# Nanobody design against a DUF1292 domain-containing protein

Target, a DUF1292 domain-containing protein: MIRYGDEAWAELKFTKFAYKIEKRDNQWVDVYLTVETAEATPLPLDIIDFKIMVICTHEGHPIQLVTLDEDCDCEYQLTEWEKDQINAFIRSAEINEAIKTKASLVE

Starting nanobody, numbered sequentially along its chain: DVQLVESGGGLVQAGGSLRLSCAASGFTSHIIIMYWGRQAPGKGREWVSGIGYNGTNKAYASSVKGRFTISRDNAKNTLYLQMNNLKPEDTALYYCARANVFSRGSSYWGQGTQVTVSS

The two are predicted to dock like this:
């Protein structure tokens, strides 16, 4: 991840995702990810409670990825490789079906 | 103070092309999703296409997939919709829209630009 104003950065390898899916409205579904990283690529030490919020369409297309710390917008930005790992997880058959199932629930 | 100004609509023959633009003021934030919707006369508003902040994540309604291309120029704060192989059923008022990822039920819509496709 890249921090705004920092000239140095390191890329995270994600080894595990846990997820929670919430229907936002008639347009969007939110997927909250918690992560485990490889030992060689630890989370920055100043992060307390890291999550990734992925805003998806009801058809399971990931549109926007937002990094959170303690449920607030985080100063760290994802690299393209980190985004590719997350997008691949969201697009996997199991997760994509779970998103569509949640999107179809009546509120 | 967010303003969305659509342009590029017009009258076109079936099979033709148009490029819509949306000039957006007051935002470049990674917490803003940009998208296009449309409303045909006497019908509800429908989603057409959306694009994330970095421009790599895109999605399309099934009715326009393969014919429409969404893109964004962050340096110009401008959203685009390239519409190819237009059909009479694409006739609608096209709206640019934004959603804040931290706000529910709040979308800002532009005034729209008319697209009319004649057979």
């Amino acid at each position: 991840m890249i921090r705004y104003g920092d000239e140095a950065w390191a890329e995270l390898k994600f080894t595990k995702f846990a997820y929670k899916i919430e229907k936002r409205d008639n347009q969007w579904v939110d997927v909250y990810l918690t992560v485990e990283t490889a030992e060689a690529t630890p989370l920055p030490l100043d992060i307390i409670d890291f999550k990734i919020m992925v805003i998806c369409t009801h058809e399971g297309h990931p549109i926007q990825l937002v990094t959170l710390d303690e449920d607030c917008d985080c100063e760290y930005q994802l690299t393209e490789w980190e985004k590719d790992q997350i997008n691949a997880f969201i697009r996997s058959a199991e997760i994509n079906e779970a998103i569509k199932t949640k999107a179809s629930l009546v509120e | 103070d967010v303003q969305l100004v659509e342009s590029g609509g017009g009258l076109v023959q079936a099979g033709g092309s148009l490029r819509l633009s949306c000039a957006a003021s007051g935002f470049t934030s990674h917490i803003i999703i940009m998208y296009w919707g449309r409303q045909a006369p006497g019908k509800g508003r429908e989603w057409v296409s959306g694009i994330g902040y970095n421009g790599t994540n895109k999605a399309y309604a099934s009715s326009v997939k393969g014919r429409f291309t969404i893109s964004r120029d962050n340096a110009k704060n401008t959203l685009y919709l390239q519409m190819n192989n237009l059909k009479p059923e694409d006739t609608a008022l096209y709206y640019c829209a934004r959603a804040n990822v931290f706000s529910r039920g709040s979308s800002y819509w532009g005034q729209g630009t008319q697209v009319t496709v004649s057979s």

All structures and binding effects described here are computed predictions, not experimental measurements.

## CDR1 and the target's Trp28 and Ile55

Trial 1 makes three edits to the starting binder: Ile31→Ser, Ile33→Gly and Arg104→Pro. Ile31 grazes target Asp73, while Ile33 rests against target Trp28, Ile55, Ile63 and Gln64. In CDR3, Arg104 forms salt bridges with target Glu22 and Asp30 and lies against Arg24. Predicted affinity decreases sharply, and no reliable pose emerges. Lost nonpolar contact or lost charge pairing could each be responsible.

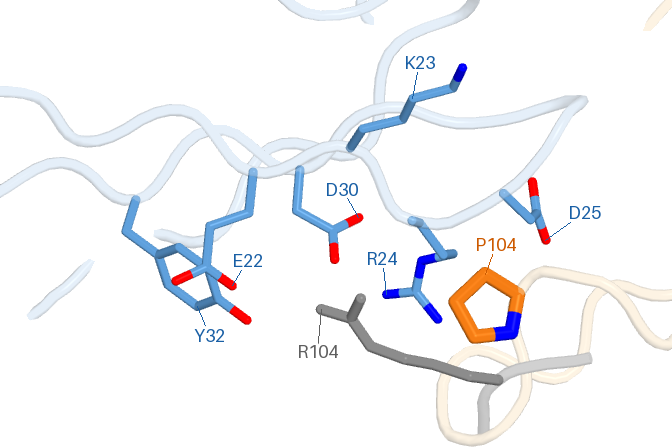
Arg104→Pro overlaid on the earlier pose, with the old side chain gray, the new one orange, and target residues including Glu22, Arg24 and Asp30 blue. Each close-up shows one of several predicted models, with close polar atoms joined by dashes; the text counts only contacts that most of the models share.

Trial 2 applies Ile33→Gly alone to the template, meaning the best design so far, which is still the starting sequence. Again there is a large decrease in predicted affinity, with no dependable pose. Glycine has no side chain, so it probably leaves a cavity over the largely hydrophobic patch that isoleucine covers.

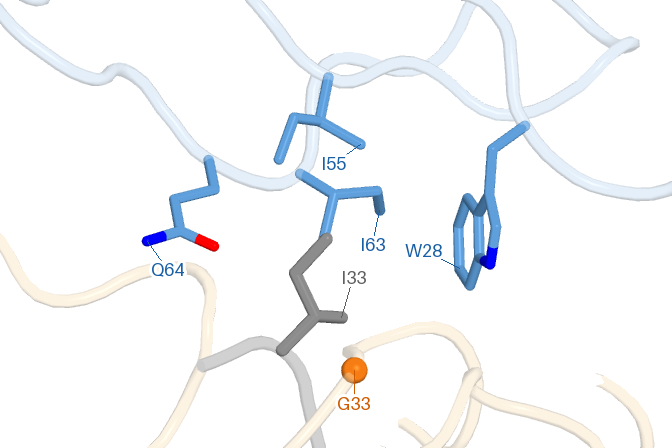
Ile33→Gly beside target Trp28, Ile55, Ile63 and Gln64.

## CDR2 between the target's strand and helix

Trial 3 introduces Asn57→Tyr in CDR2. The asparagine touches target Pro62 and Ile63 and hydrogen-bonds to the Pro62 backbone and to Asn87. Predicted affinity decreases. The tyrosine lies against target Ile63, Leu65 and Lys83 but makes no hydrogen bond, so here the added surface may not repay the lost polar contacts.

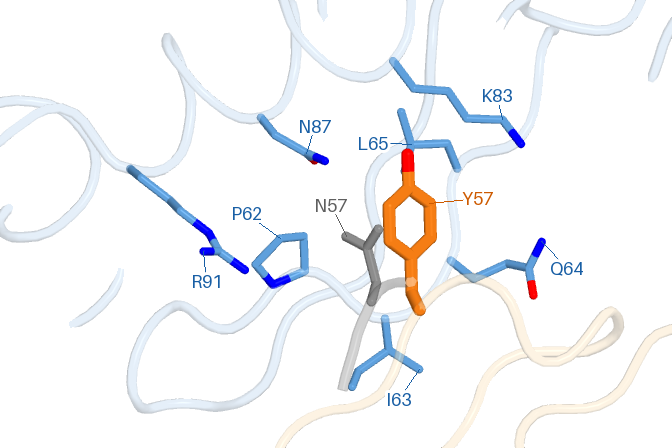
Asn57→Tyr among target Pro62, Ile63, Leu65, Lys83 and Asn87.

Trial 4 combines Asn57→Tyr with Ile32→His, Lys58→Thr and Ser107→Asp. Ile32 and Lys58 only brush target Gln64 and Ile63, respectively, and Ser107 has no lasting contact. Predicted affinity increases, and all four edits enter the template.

Tyr57 now meets target Pro62, Ile63, Leu65 and Asn87 and hydrogen-bonds to the Lys83 backbone. Asp107 hydrogen-bonds to target Trp28, despite the like charge of nearby Asp25. In the binder, His32 stays marginal, Thr58 makes no steady contact, and Val101 newly reaches target Gln64. Since tyrosine alone is unfavorable, the gain seems to depend on its companions, perhaps through a better-seated ring or the Asp107 bond.

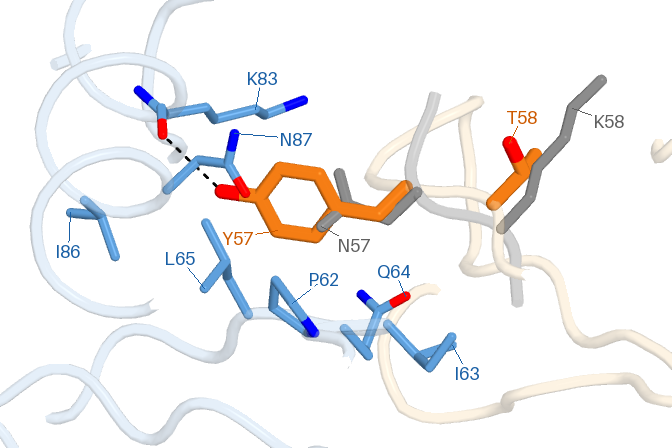
Asn57→Tyr and Lys58→Thr near target Pro62, Ile63, Leu65, Lys83 and Asn87.

## CDR3 and the target's strand surface

In trial 5, Phe102→His replaces a CDR3 ring that contacts target Met53, Val66, Leu68 and Asp73. The result is an increase in predicted affinity, and His102 is carried forward. Histidine gives up that packing for a hydrogen bond to Asp73, suggesting that a polar ring suits the carboxylate better. Other contacts also move: binder Tyr53 and Tyr57 gain packing against target Gln64 and Lys83, respectively, while binder His30 loses its bonds to target Gln64 and Asp73.

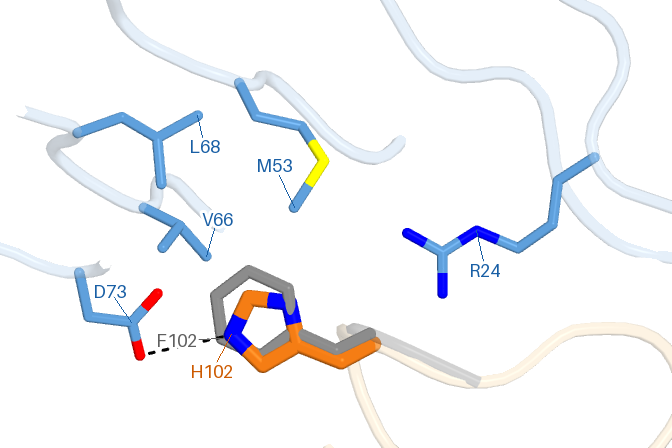
Phe102→His with target Met53, Val66, Leu68 and Asp73.

Trial 6 brings together Ile33→Leu, Tyr57→Lys and Ser103→Tyr. Ile33 covers the hydrophobic patch, Tyr57 spans target Ile63 and Lys83, and Ser103 has a backbone hydrogen bond with target Arg24. Predicted affinity decreases steeply, and the binder cannot be placed with confidence. Leucine's different branching may fit poorly, and lysine would put a positive charge near target Lys83, but the effects cannot be separated.

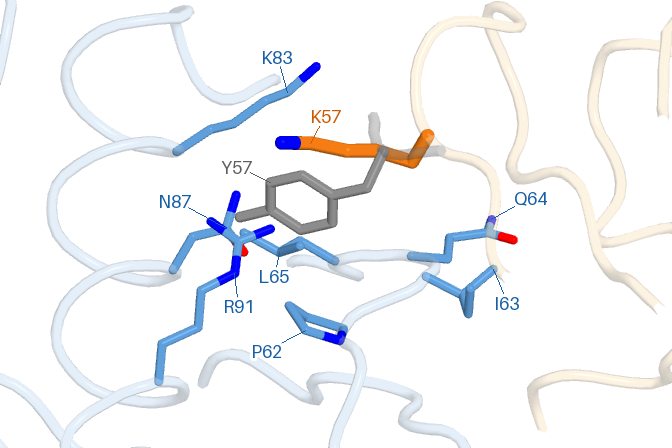
Tyr57→Lys near target Ile63, Leu65, Lys83 and Asn87.

Trial 7 makes the single edit Ala99→Ile, where the CDR3 alanine sits against target Trp28. A large decrease in predicted affinity follows. Isoleucine still touches Trp28, but binder Trp47 and Thr56 lose packing against target His61 and Leu65, respectively. Binder Tyr57 exchanges its backbone bond with target Ile63 for a bond to Asn87. The extra bulk plausibly nudges the whole binder out of its seat.

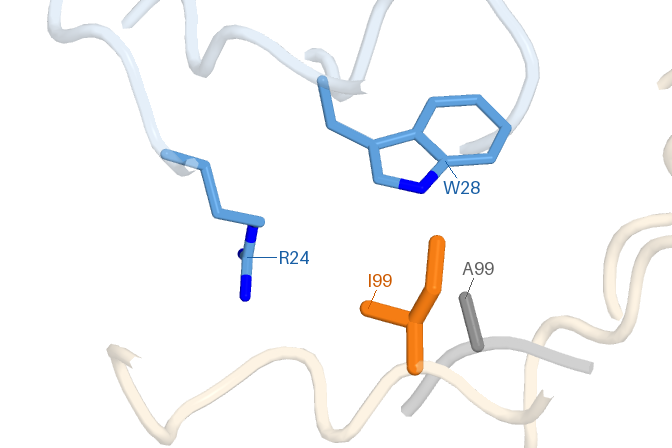
Ala99→Ile beside target Arg24 and Trp28.

Trial 8 repeats Ile33→Gly on the updated template, where the isoleucine keeps its original partners. Predicted affinity decreases greatly, leaving no credible pose. The gains made elsewhere apparently cannot make up for this side chain.

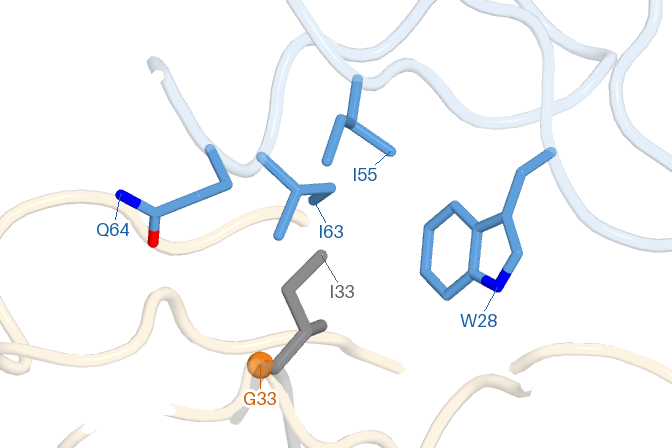
Ile33→Gly overlaid on the earlier pose, with target Trp28, Ile55, Ile63 and Gln64.

Trial 9 carries Ile33→Met, Thr56→Arg, Asn100→Glu and Ser103→Tyr. Alongside the Ile33 patch, Thr56 hydrogen-bonds to target Gln64 and touches Leu65, while Asn100 and Ser103 have backbone bonds with target Arg24. Together the edits strongly decrease predicted affinity, and the pose is uncertain. Every replacement is longer than the original, so crowding is a possible cause, though no single edit can be blamed.

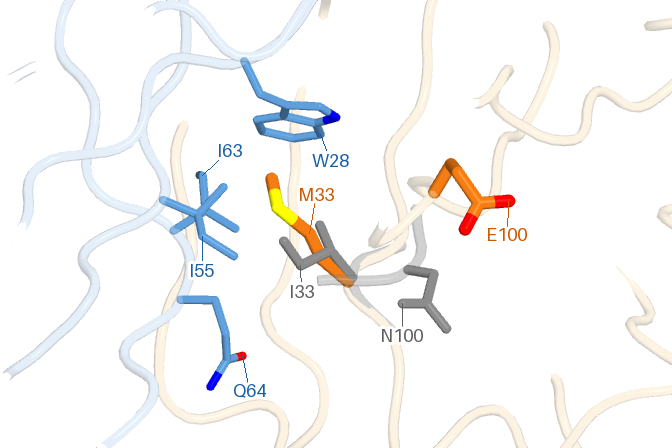
Ile33→Met and Asn100→Glu overlaid on the earlier pose, with target Trp28, Ile55, Ile63 and Gln64.

## Around the target's Asp25, Gln27 and Trp28

Trial 10 consists of Tyr35→Arg, Ala59→His and Asp107→Thr. Tyr35 lies against target Gln27 and Trp28, Ala59 meets target His61, and Asp107 bonds to Trp28. Predicted affinity decreases markedly, with no trustworthy placement. Losing an aromatic neighbor of Trp28, crowding His61 and removing the aspartate could all contribute.

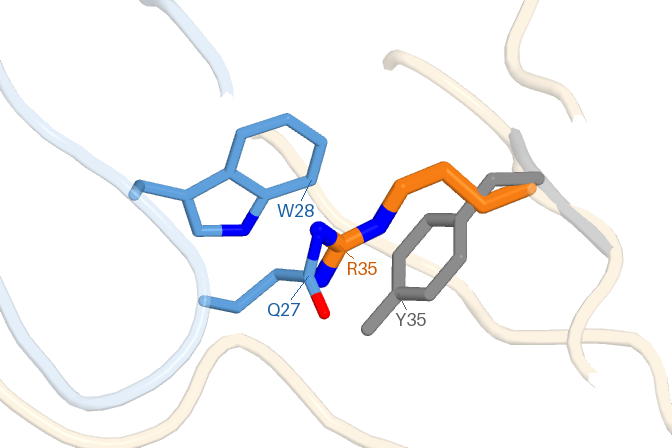
Tyr35→Arg overlaid on the earlier pose, next to target Gln27 and Trp28.

Trial 11 makes only Asp107→Ile, replacing the side chain that bonds to target Trp28 close to the negative Asp25. The decrease in predicted affinity is large. Isoleucine finds no stable contact, and binder Gly55 and Thr56 lose their respective bonds to target Lys83 and Gln64, although binder Arg104 regains a salt bridge with target Asp30. The bond to Trp28 appears to be worth more than relief from charge repulsion.

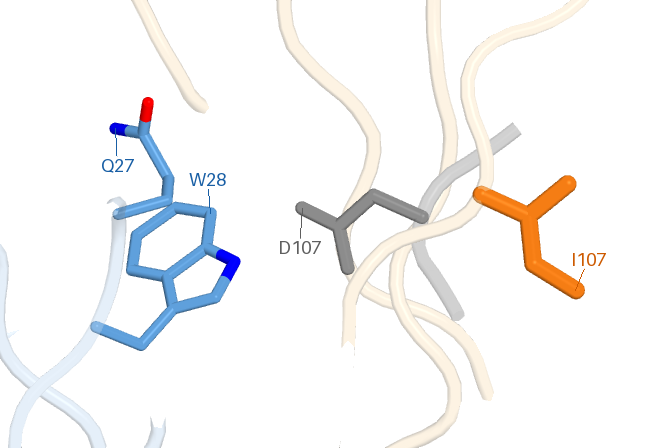
Asp107→Ile near target Gln27 and Trp28.

## CDR2 along the target's Ile63 to Leu65

Trial 12 joins Ile31→Ser, Thr56→Ser and Arg104→Pro. Ile31 has no persistent contact, and Thr56 engages target Gln64 and Leu65. Arg104 pairs with target Glu22, bonds to the Lys23 backbone and leans on Arg24. Predicted affinity increases, making this variant the template.

Ser56 hydrogen-bonds to the backbone of target Ile63 and Leu65 while still touching Gln64, and Ser31 remains unengaged. Pro104 keeps contact with target Arg24, though binder Asn100 and Ser103 lose their bonds to it. The smaller serine may approach the strand more closely, and proline may stiffen CDR3, but neither effect is isolated. The result also points to Ile33→Gly as the main liability in trial 1.

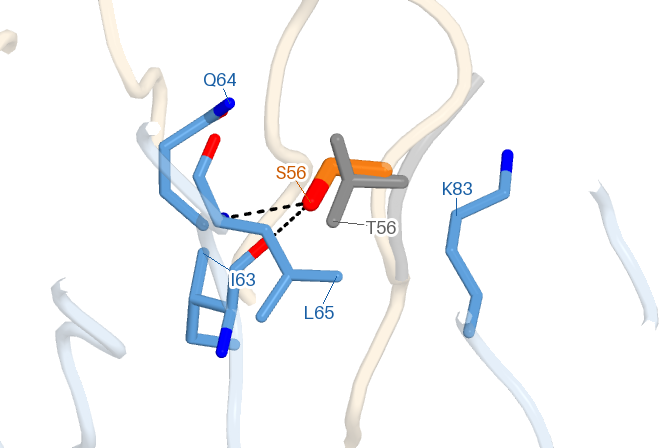
Thr56→Ser alongside target Ile63, Gln64, Leu65 and Lys83.

Trial 13 applies Ile33→Leu, Ser56→Gln and Val101→Tyr. Ile33 and Val101 share target Ile55, with the valine also touching Val66 and making a backbone bond with Arg24. Ser56 holds the target's strand backbone. Predicted affinity decreases heavily, and no clear pose is found. Larger residues at binder positions 56 and 101 may not fit, and leucine is again a suspect without having been tested alone.

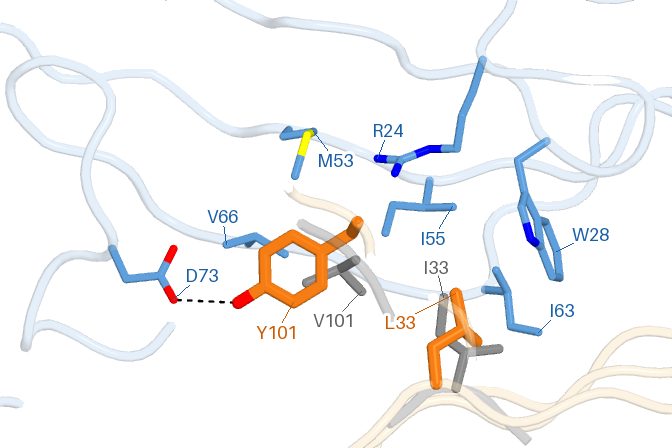
Val101→Tyr and Ile33→Leu among target Arg24, Trp28, Ile55, Ile63 and Val66.

Trial 14 introduces Gly52→Asn, Tyr53→Ser, Ala99→Ile and Ser103→Arg. Gly52 skims target Ile63 and Gln64, and Tyr53 has both packing and a backbone bond with Gln64. Ala99 meets target Trp28, while Ser103 now only grazes Arg24. This set produces a large decrease in predicted affinity.

The pose shifts and Ser53 loses steady contact with the target. Asn52 and Arg103 stay peripheral, and Ile99 still touches target Trp28, but binder Tyr35, Gly55 and Ser56 all lose contacts. Ala99→Ile is costly alone in trial 7, and removing the Tyr53 ring may add to the damage.

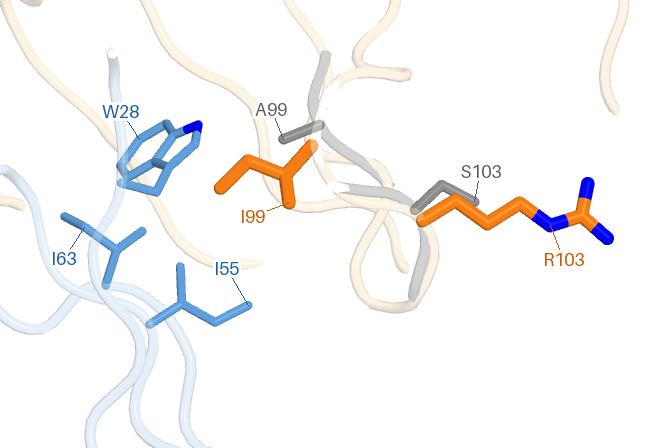
Ala99→Ile and Ser103→Arg with target Trp28, Ile55 and Ile63.

## The binder loops facing the target's Arg24 and Gln64

Trial 15 makes Gly105→Asn at a CDR3 position that has a backbone hydrogen bond with target Asp25. Predicted affinity is essentially unchanged, and the template keeps glycine. Asparagine preserves the bond and adds nothing, as might be expected for a contact made through the main chain.

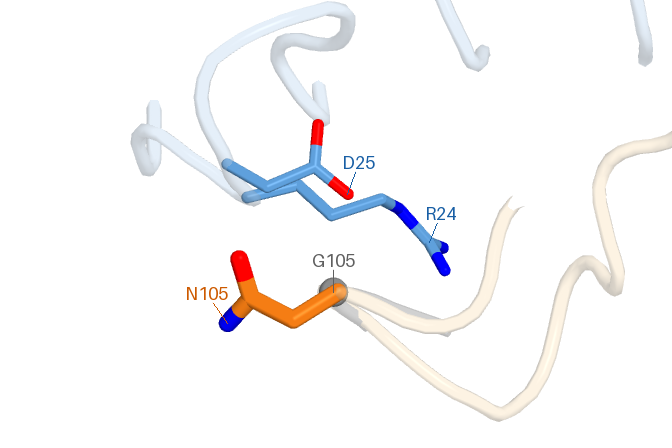
Gly105→Asn beside target Arg24 and Asp25.

Trial 16 combines Gly52→Ser, Tyr53→Ser and Ser103→Lys. Of the original residues, Tyr53 engages target Gln64, whereas Gly52 and Ser103 make only glancing contact. Predicted affinity decreases substantially, without a reliable pose. Tyr53→Ser recurs from trial 14, hinting that the ring matters, but both trials also enlarge binder position 52 and put a positive charge at 103.

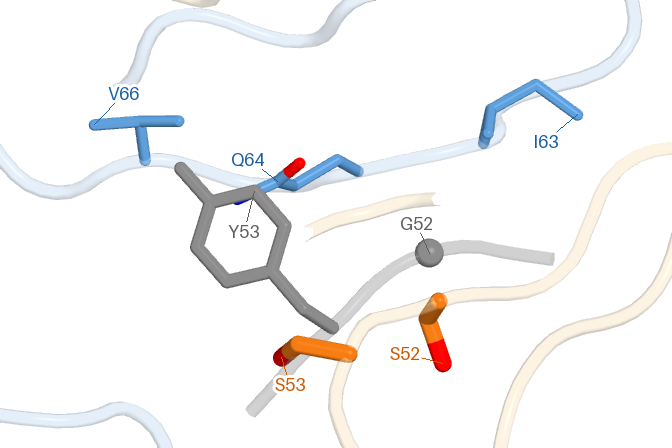
Tyr53→Ser and Gly52→Ser near target Ile63, Gln64 and Val66.

Trial 17 carries Gly55→Ala, Ser103→Asn and Asp107→Ser. Gly55 has a backbone bond with target Lys83, Ser103 brushes target Arg24, and Asp107 bonds to target Trp28. There is a decrease in predicted affinity. Ala55 and Asn103 preserve the earlier contacts, but Ser107 scarcely reaches target Asp25 and Trp28. The missing hydrogen bond is the likeliest cause, in line with trial 11.

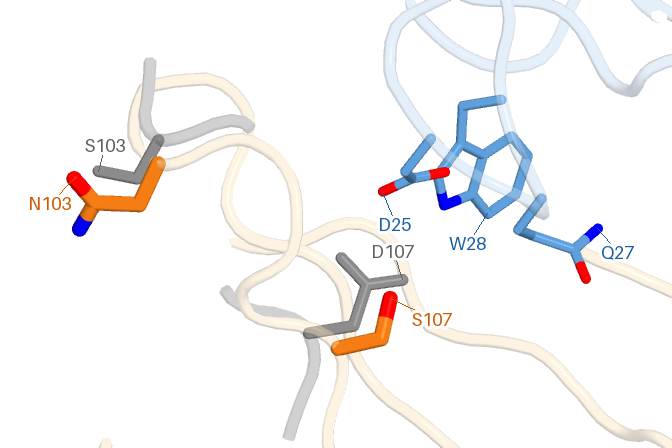
Asp107→Ser and Ser103→Asn with target Asp25, Gln27 and Trp28.

In trial 18, Val101→Gln replaces the side chain lying against target Ile55 and Val66. Predicted affinity decreases sharply, and the binder has no well-defined placement. A longer, polar amide probably fits this hydrophobic surface poorly and is costly to bury.

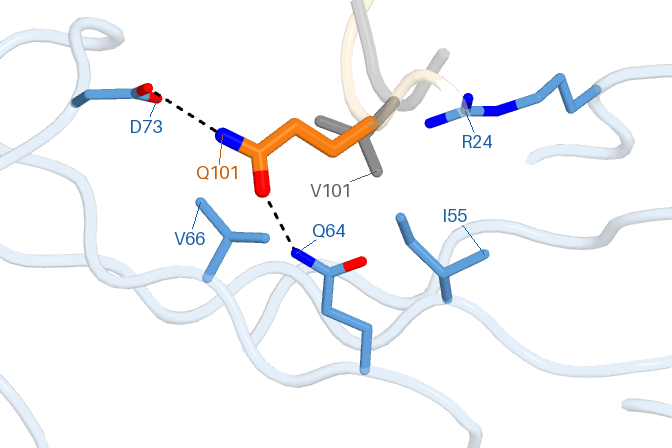
Val101→Gln among target Arg24, Ile55, Gln64, Val66 and Asp73.

## The whole interface

The best design is the template from trial 12, with predicted affinity far above that of the starting binder. It carries Ile31→Ser, Ile32→His, Thr56→Ser, Asn57→Tyr, Lys58→Thr, Phe102→His, Arg104→Pro and Ser107→Asp.

Final sequence: DVQLVESGGGLVQAGGSLRLSCAASGFTSHSHIMYWGRQAPGKGREWVSGIGYNGSYTAYASSVKGRFTISRDNAKNTLYLQMNNLKPEDTALYYCARANVHSPGSDYWGQGTQVTVSS

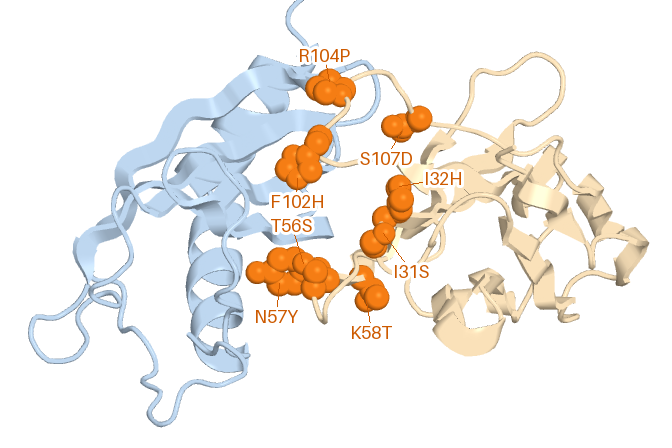
The final complex, with the target pale blue, the binder pale orange, and side chains that differ from the start as orange spheres.

The predictions favor branched hydrophobic side chains at the center: binder Ile33 and Val101, covering target Trp28, Ile55, Ile63 and Val66. Beside target Trp28, they prefer a small residue at binder position 99 and a hydrogen-bond acceptor, aspartate, at 107. Near target Asp73, binder histidine is preferred to phenylalanine at 102.

In CDR2, the favored arrangement has a small hydroxyl residue, Ser56, bonding to the target's strand, and Tyr57 bridging that strand and the helix at target Lys83. Both gain their places in combination with other edits, as does Pro104, and Tyr57 alone decreases predicted affinity. Binder Tyr35, Trp47 and Tyr53 supply aromatic packing, though none is tested individually.

The clearest things to avoid in the binder, according to the predictions, are removing the side chain at 33, adding bulk at 99, placing a longer polar residue at 101, and giving up the hydrogen bond at 107 to escape a nearby like charge.